The target was a peptidyl-prolyl cis-trans isomerase from Opisthokonta, an enzyme that speeds rotation about the peptide bond preceding proline.

Target sequence: MAKKGAADKKTAEKKAGDKKGKASDSSESQDKSKGKGGLKAATAVNVRHILCEKHSRATEALEKLQEGQAFNKVAQEYSEDKAKAGGSLGWMTRGSMVGPFQDAAFALTPSTVDKPILSPLVKTNFGYHIIMVEGRR

Its site combined a largely hydrophobic patch, built from strands and a helix, with surrounding loops that offered backbone groups for hydrogen bonding.

The starting design was a three-helix minibinder of 63 residues: DNYANLFRKLKRIVIRYRRVIRAGGEDAEEKLEEIYSEFKTLMSIYKPEVIERLMRRVLRALQ

Folding the sequences together gives this model.
């Protein structure tokens, strides 16, 4: 498995080094029709979050959400993001966010503040986030 | 473009910071704390290099 290509041209990648179709170009029709199971690919998400420096405060906020309090109301009460927007960050593009936050946000199905689908607690350098998204595109 | 929202937020932070510093006053510390909190939130979400690049653009635009 020489990475240095010191003279190896052996394409040992097991990947069926596909040729050129020809035949059934089979790979073009169904690959296109697809992905509906989970989430469709997205380039941006419309995000709300709650940020708490302390884990215990984030856990308390999560408990309130699980009790049925609206996400935007819990954000106003518990989040240290003081923008007074109910946690709203607006549309955020893939590639712009720190890895843990981005991965969690893009894994979420869109939901509403009254019935949010929540990320787990996401740790960043500034504390813990609870994330929901209201849109994908 | 991808970063228009961030640019606007950073620009507002800089403008508010400058206003508080120029005005001074007894409540300046409280106002600065609010501004720092907003900036900290952005730093918790956006990659550092994105923040740095956009901040340089903001500062040039406000010269």
């Amino acid at each position: 498995m020489a990475k240095k290509g010191a003279a190896d041209k052996k394409t040992a990648e097991k990947k069926a080094g596909d040729k050129k179709g020809k035949a059934s170009d089979s790979s073009e029709s169904q690959d296109k029709s697809k992905g509906k199971g989970g989430l469709k690919a997205a380039t941006a998400v419309n995000v709300r979050h709650i940020l708490c420096e302390k884990h215990s405060r984030a856990t308390e906020a999560l408990e309130k959400l699980q009790e049925g309090q609206a996400f935007n109301k819990v954000a106003q009460e518990y989040s240290e993001d003081k923008a007074k927007a109910g946690g709203s960050l607006g549309w955020m593009t893939r590639g712009s966010m720190v890895g843990p936050f981005q991965d969690a946000a893009f894994a979420l199905t869109p939901s509403t503040v009254d019935k949010p689908i929540l990320s787990p607690l996401v740790k960043t350098n500034f504390g813990y986030h609870i994330i929901m998204v209201e849109g994908r595109r | 473009d991808n970063y228009a929202n961030l640019f606007r937020k950073l620009k507002r932070i800089v403008i508010r910071y400058r206003r508080v510093i120029r005005a001074g006053g007894e409540d300046a510390e409280e106002k600065l704390e609010e501004i720092y909190s907003e900036f900290k939130t952005l730093m918790s979400i956006y990659k550092p290099e994105v923040i740095e690049r956009l901040m340089r653009r903001v500062l040039r635009a406000l010269q």

Binder I45, at the end of helix 2, lay against target H49, L89, M92 and F101 and shared a backbone hydrogen bond with V98. Binder Y46 and K47 followed in a loop alongside target S96, while binder K40, M43 and S44 gathered around target F126.

All structures and binding outcomes here came from computed predictions of the interface, not from measurements. Each step edited the parent sequence, meaning the best design up to that point.

Step 1 made the edit I45->Q, replacing the side chain that rested on target H49, L89, M92 and F101. Predicted affinity fell sharply, and the edit was dropped. The variant could not be placed on the target with confidence. Glutamine is similar to isoleucine in size, but its amide needs hydrogen-bonding partners, which these mostly nonpolar surroundings probably could not supply.

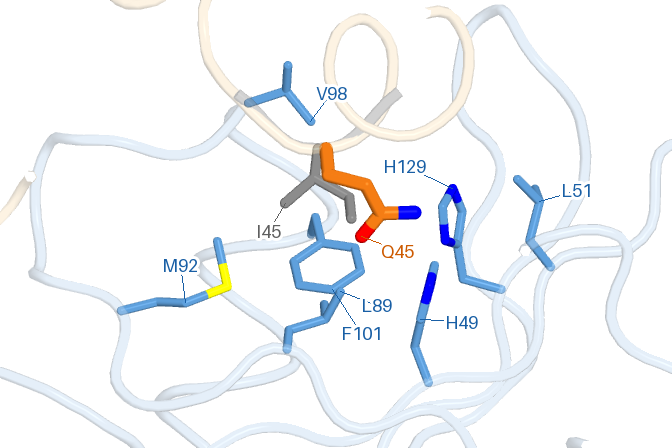
I45->Q laid onto the parent's pose, with the old side chain gray, the new one orange and target residues, including H49, L89, M92 and F101, blue. In every panel, a dashed line is a polar contact in that particular model; the text goes by what most predictions agree on, which may be fewer bonds.

Step 2 combined N2->P/E34->D/K47->L/R53->M. Binder N2 had touched target T93, and K47 had run along target G95, S96 and M97; E34 and R53 had no lasting partners. The variant outperformed the start in silico and became the parent sequence. P2 added a backbone hydrogen bond to target T93, D34 grazed target K82, and M53 stayed clear. In a shifted pose, L47 kept the backbone bond to target S96 and exchanged G95 for V98. Leucine plausibly suited the nonpolar M97 and V98, though no single edit could be credited.

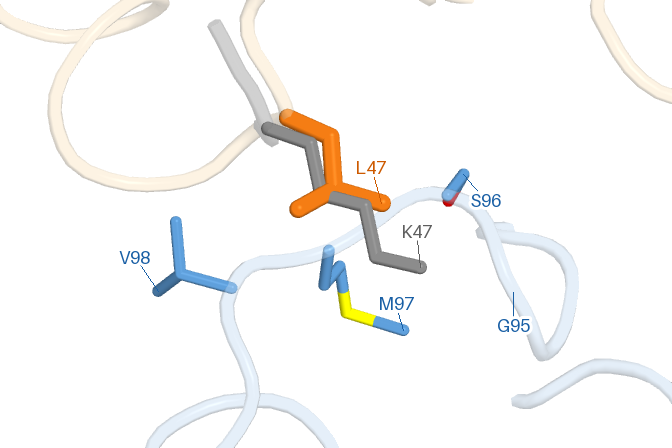
K47->L beside target G95, S96, M97 and V98.

In step 3, S44->A/I45->L altered neighbors on helix 2. S44 had leaned on target F126, and I45 by now met target L89, M97, F101 and H129. The pair underperformed badly in silico and was discarded. No reliable pose emerged. Leucine branches farther from the backbone than isoleucine, so shape may have mattered as well as hydrophobicity, although losing the serine hydroxyl could also have been responsible.

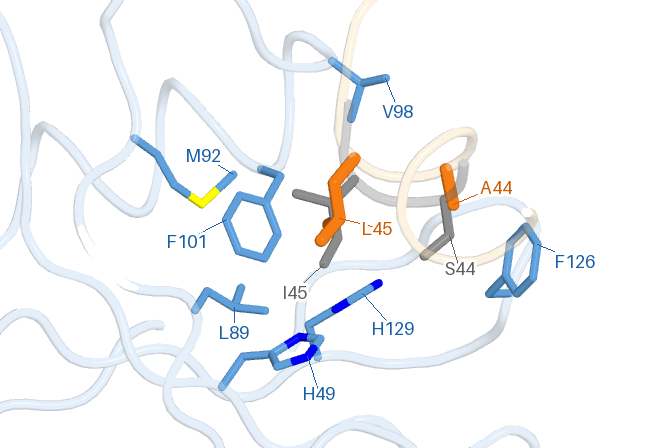
S44->A/I45->L with target L89, F101, F126 and H129.

Step 4 tried Y46->P in the binder loop, where the tyrosine had covered target M92 and S96. A steep fall in predicted affinity left the parent sequence in place. The binding geometry became uncertain. Proline removes both the aromatic surface and the backbone NH, and its rigid ring may have bent the loop away from the target.

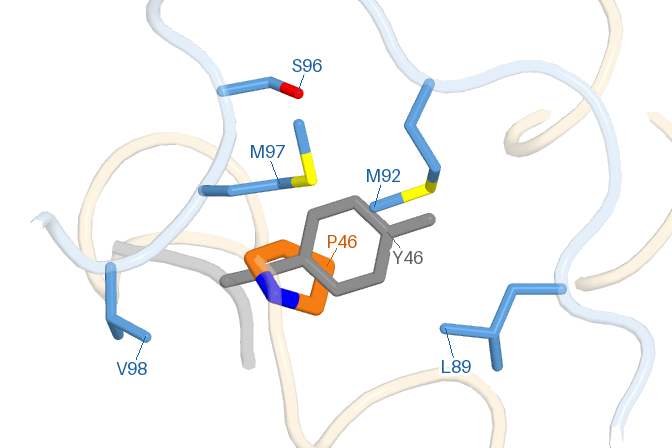
Y46->P near target M92, S96 and M97.

Step 5 introduced P2->A/K9->I/D34->V/L47->G. Binder P2 had hydrogen-bonded to target T93 and K9, on helix 1, to the target L89 backbone; D34 had brushed target K82, and L47 had lined target S96 to V98. Predicted affinity fell a long way, so none was kept. The binder shifted: G47 only skimmed target V98, I9 lost contact, and binder positions 2 and 5 lost hydrogen bonds. V34 did meet target K82 and A83, and binder E38 gained a salt bridge to target K84. Those gains apparently could not offset the losses, which included a loop stripped of its leucine.

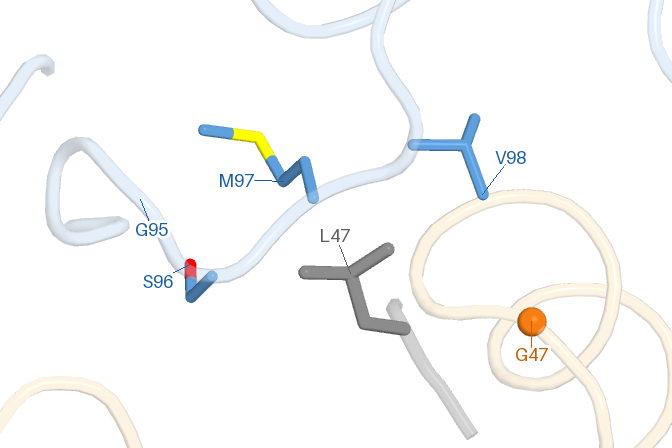
L47->G alongside target G95 to V98.

Step 6 was K9->F/K40->Y/M43->E/S44->H. Binder K9 had bonded to target L89, K40 and S44 had flanked target F126, and M43 had just reached target N125. The variant greatly underperformed in silico and was set aside. With no trustworthy pose, the cause stayed open, but two new rings beside F126 may have crowded helix 2 off the surface.

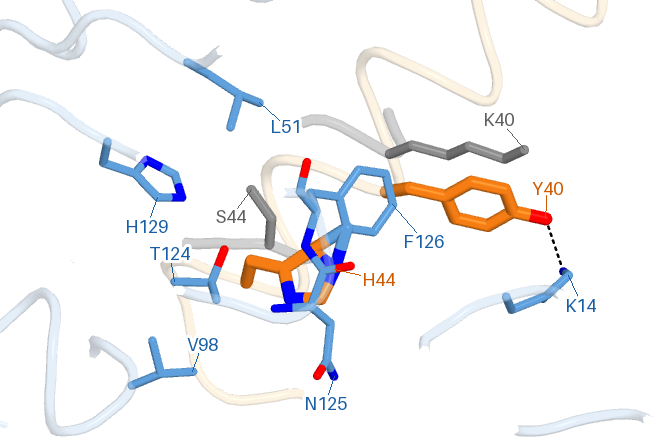
K40->Y/S44->H near target T124, N125, F126 and H129.

Step 7 paired S44->V/L47->W, changing the serine against target F126 and the leucine along target S96 to V98. Predicted affinity dropped heavily, and the parent sequence stood. The complex could not be modelled confidently. Branched valine might have fitted poorly in the serine's space, or tryptophan might have been too bulky for the target loop.

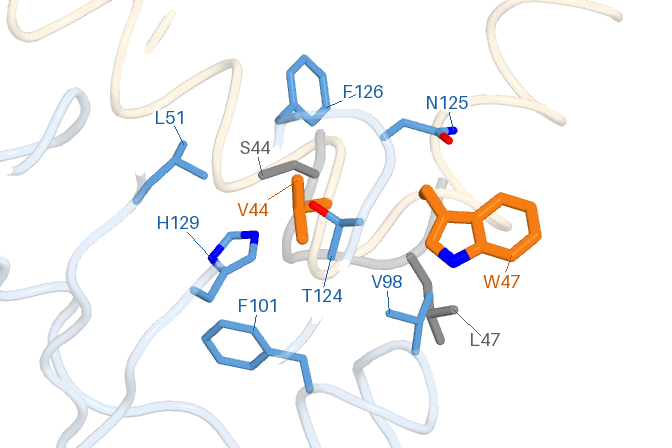
S44->V/L47->W with target L51, V98, F101 and F126.

In step 8, D34->G/I45->M replaced a residue that had glanced off target K82 and one seated on target L89, M97, F101 and H129. It underperformed by a wide margin in silico and was not kept. Again there was no dependable pose. Flexible methionine may have been a poor substitute for compact isoleucine, while glycine could also have loosened helix 2.

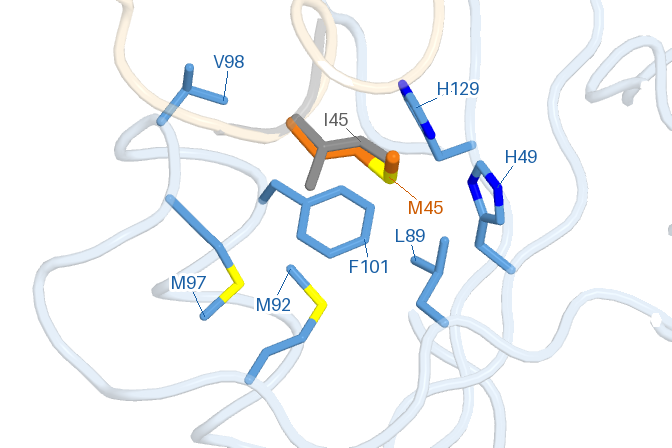
I45->M laid onto the parent's pose, among target L89, M97, F101 and H129.

Step 9 made I21->K/L47->P. I21, on helix 1, had no regular target contact, whereas L47 had bonded to target S96 and touched M97 and V98. Predicted affinity held about level, and the parent sequence was retained. P47 still lay against target M97 in an altered pose, but the backbone bond to S96 vanished, as did the bond from binder P2 to target T93. Neither seemed indispensable, perhaps because proline's rigidity offered some compensation.

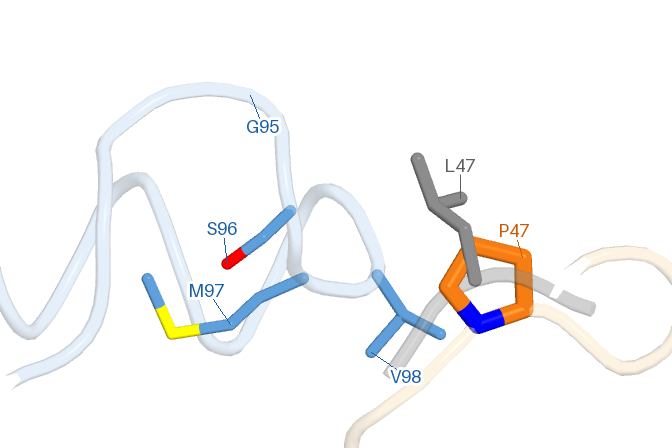
L47->P beside target S96, M97 and V98.

Step 10 tested P2->N/L47->P/V50->I/A61->L. Binder P2 had held target T93, L47 and the helix 3 residue V50 had both touched target S96, and A61 had no steady partner. Predicted affinity fell steeply, and the set was dropped. N2 bonded to target T93 and P47 met target M97, but the pose moved, I50 lost contact, and binder N5 lost its bond to target L89. Since P47 had been tolerated before, the other edits, or their combination with it, probably caused the fall.

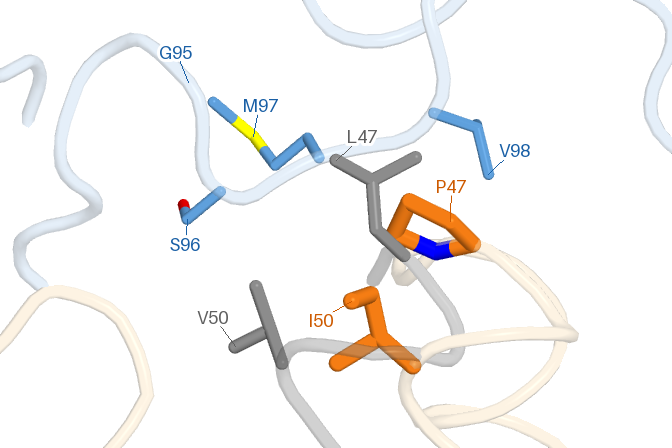
L47->P/V50->I near target G95 to V98.

Step 11 brought N5->S/K40->D/S44->N/Y46->T. N5 had bonded to the target L89 backbone, K40 and S44 had bordered target F126, and Y46 had rested on target M92 and S96. In silico the variant underperformed severely and went no further. Its placement was unresolved. Shortening the side chains at 5, 40 and 46 while enlarging the one at 44 likely disturbed several contacts at once.

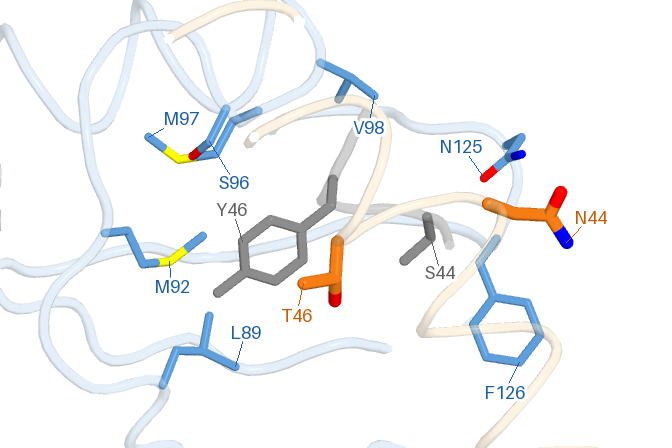
S44->N/Y46->T laid onto the parent's pose, with target M92, S96 and F126.

Step 12 applied P2->N/N5->D/L47->P/V50->I. Binder P2 and N5 had hydrogen-bonded to target T93 and L89, respectively, and L47 and V50 had adjoined target S96. A large fall in predicted affinity ruled the set out. No convincing pose was found. Aspartate cannot donate a hydrogen bond to a backbone carbonyl as asparagine can, but the other three edits had also appeared in step 10, so N5->D could not be singled out.

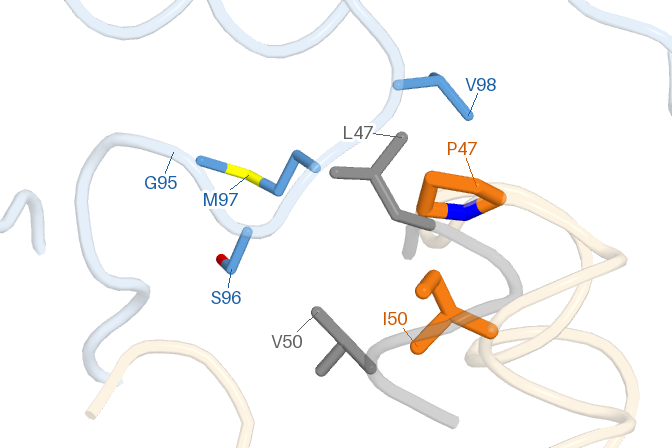
L47->P/V50->I with target S96, M97 and V98.

Step 13 was M43->Q/L59->N. M43, on helix 2, had only brushed target N125, and L59, on helix 3, had no consistent contact. Predicted affinity rose, and both edits entered the parent sequence. Neither new residue steadily touched the target, although the binder resettled and its T41 reached target L51. The edited residues' contacts did not explain the gain.

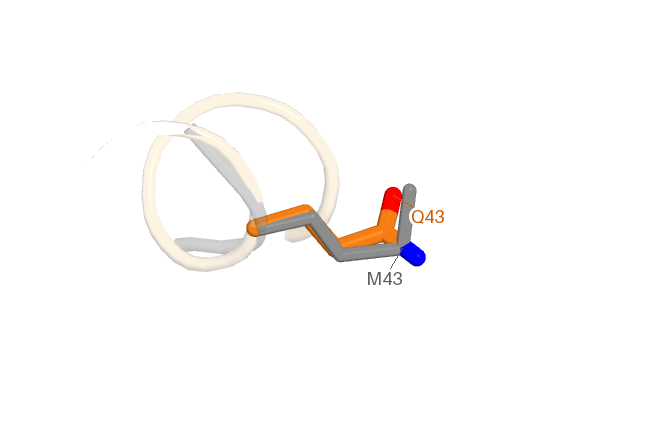
M43->Q, with no target residue close enough to be drawn.

Step 14 made the single edit Y46->F, at the ring lying on target M92 and S96. This variant outperformed the parent sequence in silico and replaced it. F46 kept both contacts and added target M97 as the pose adjusted. Only a hydroxyl had been removed, so the likely explanation was that a wholly nonpolar ring nestled better against the two methionines.

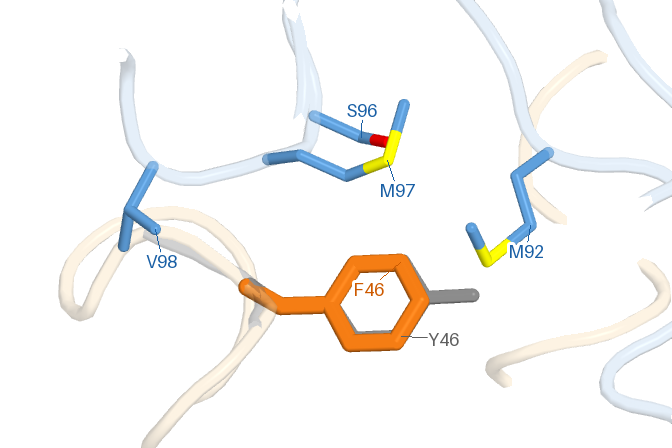
Y46->F with the old binder laid onto the new pose, beside target M92, S96 and M97.

In step 15, K40->R changed a helix 2 lysine that by then scarcely reached target F126. Predicted affinity was essentially unchanged, so lysine stayed. Arginine lay more fully against the ring in a shifted pose, which suggested that extra contact at this spot was worth little.

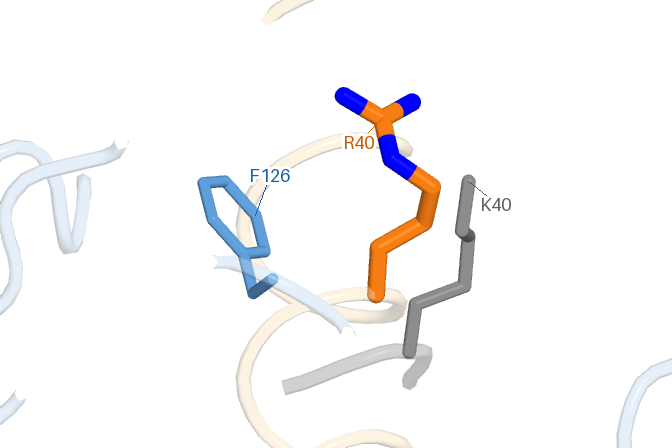
K40->R next to target F126.

Step 16 combined R18->N/E33->M/L47->V/E52->Y. Of these, only L47 had steadily engaged the target, along S96 to V98. The variant roughly matched the parent sequence in silico and was not adopted. V47 kept the backbone bond to target S96 and the contact with M97, but lost V98; the other three still had no regular partners. The pose shifted and binder N5 lost its bond to target L89, suggesting that this bond was not essential either.

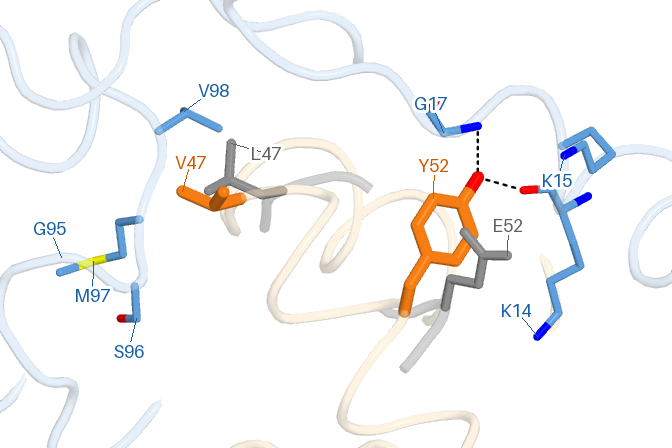
L47->V/E52->Y with target residues including G95 to V98.

Step 17 tried I35->E/E38->W on helix 2. I35 had made no lasting target contact, while E38 had lain against target K82 and A83. Predicted affinity fell sharply, and both edits were rejected. W38 only grazed K82, and in the displaced pose binder N5 lost its bonds to target L89 and W91, and binder K9 left L89. Removing an acid near a target lysine may have hurt, or a charge at 35 may have upset the packing between the binder's own helices.

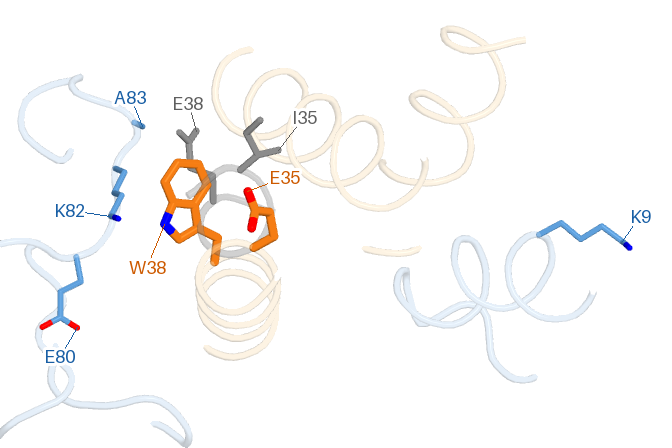
I35->E/E38->W near target E80, K82 and A83.

The best design was the one from step 14. It carried N2->P/E34->D/M43->Q/Y46->F/K47->L/R53->M/L59->N and far outperformed the starting design in silico.

Final sequence: DPYANLFRKLKRIVIRYRRVIRAGGEDAEEKLEDIYSEFKTLQSIFLPEVIEMLMRRVNRALQ

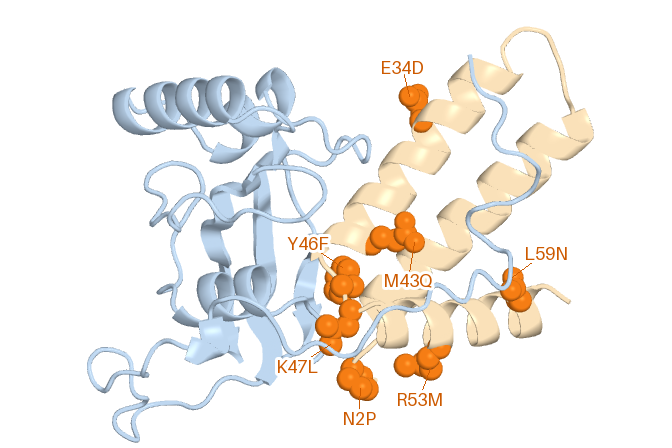
The whole final complex, with the target pale blue, the binder pale orange and side chains that differ from the start as orange spheres.

Taken together, the predictions favored an interface centered on binder positions 44 to 47. They preferred isoleucine at 45, against target L89, M97, F101 and H129, and phenylalanine at 46, against target M92 and M97. Small serine remained the choice at 44, beside target F126, though it was never edited alone. Position 47 suited a medium-sized nonpolar residue, with leucine retained and valine or proline tolerated in some combinations. Binder P2, N5 and K9 gave support along target L89 to T93, as did binder E38 by target K82 and binder T41 by target L51. The predictions argued against glutamine at 45 and proline at 46. Less certainly, because other edits came along, they also disfavored reshaping the hydrophobic side chain at 45, adding bulk at 44, placing glycine or tryptophan at 47, and pairing a charge at 35 with a large ring at 38.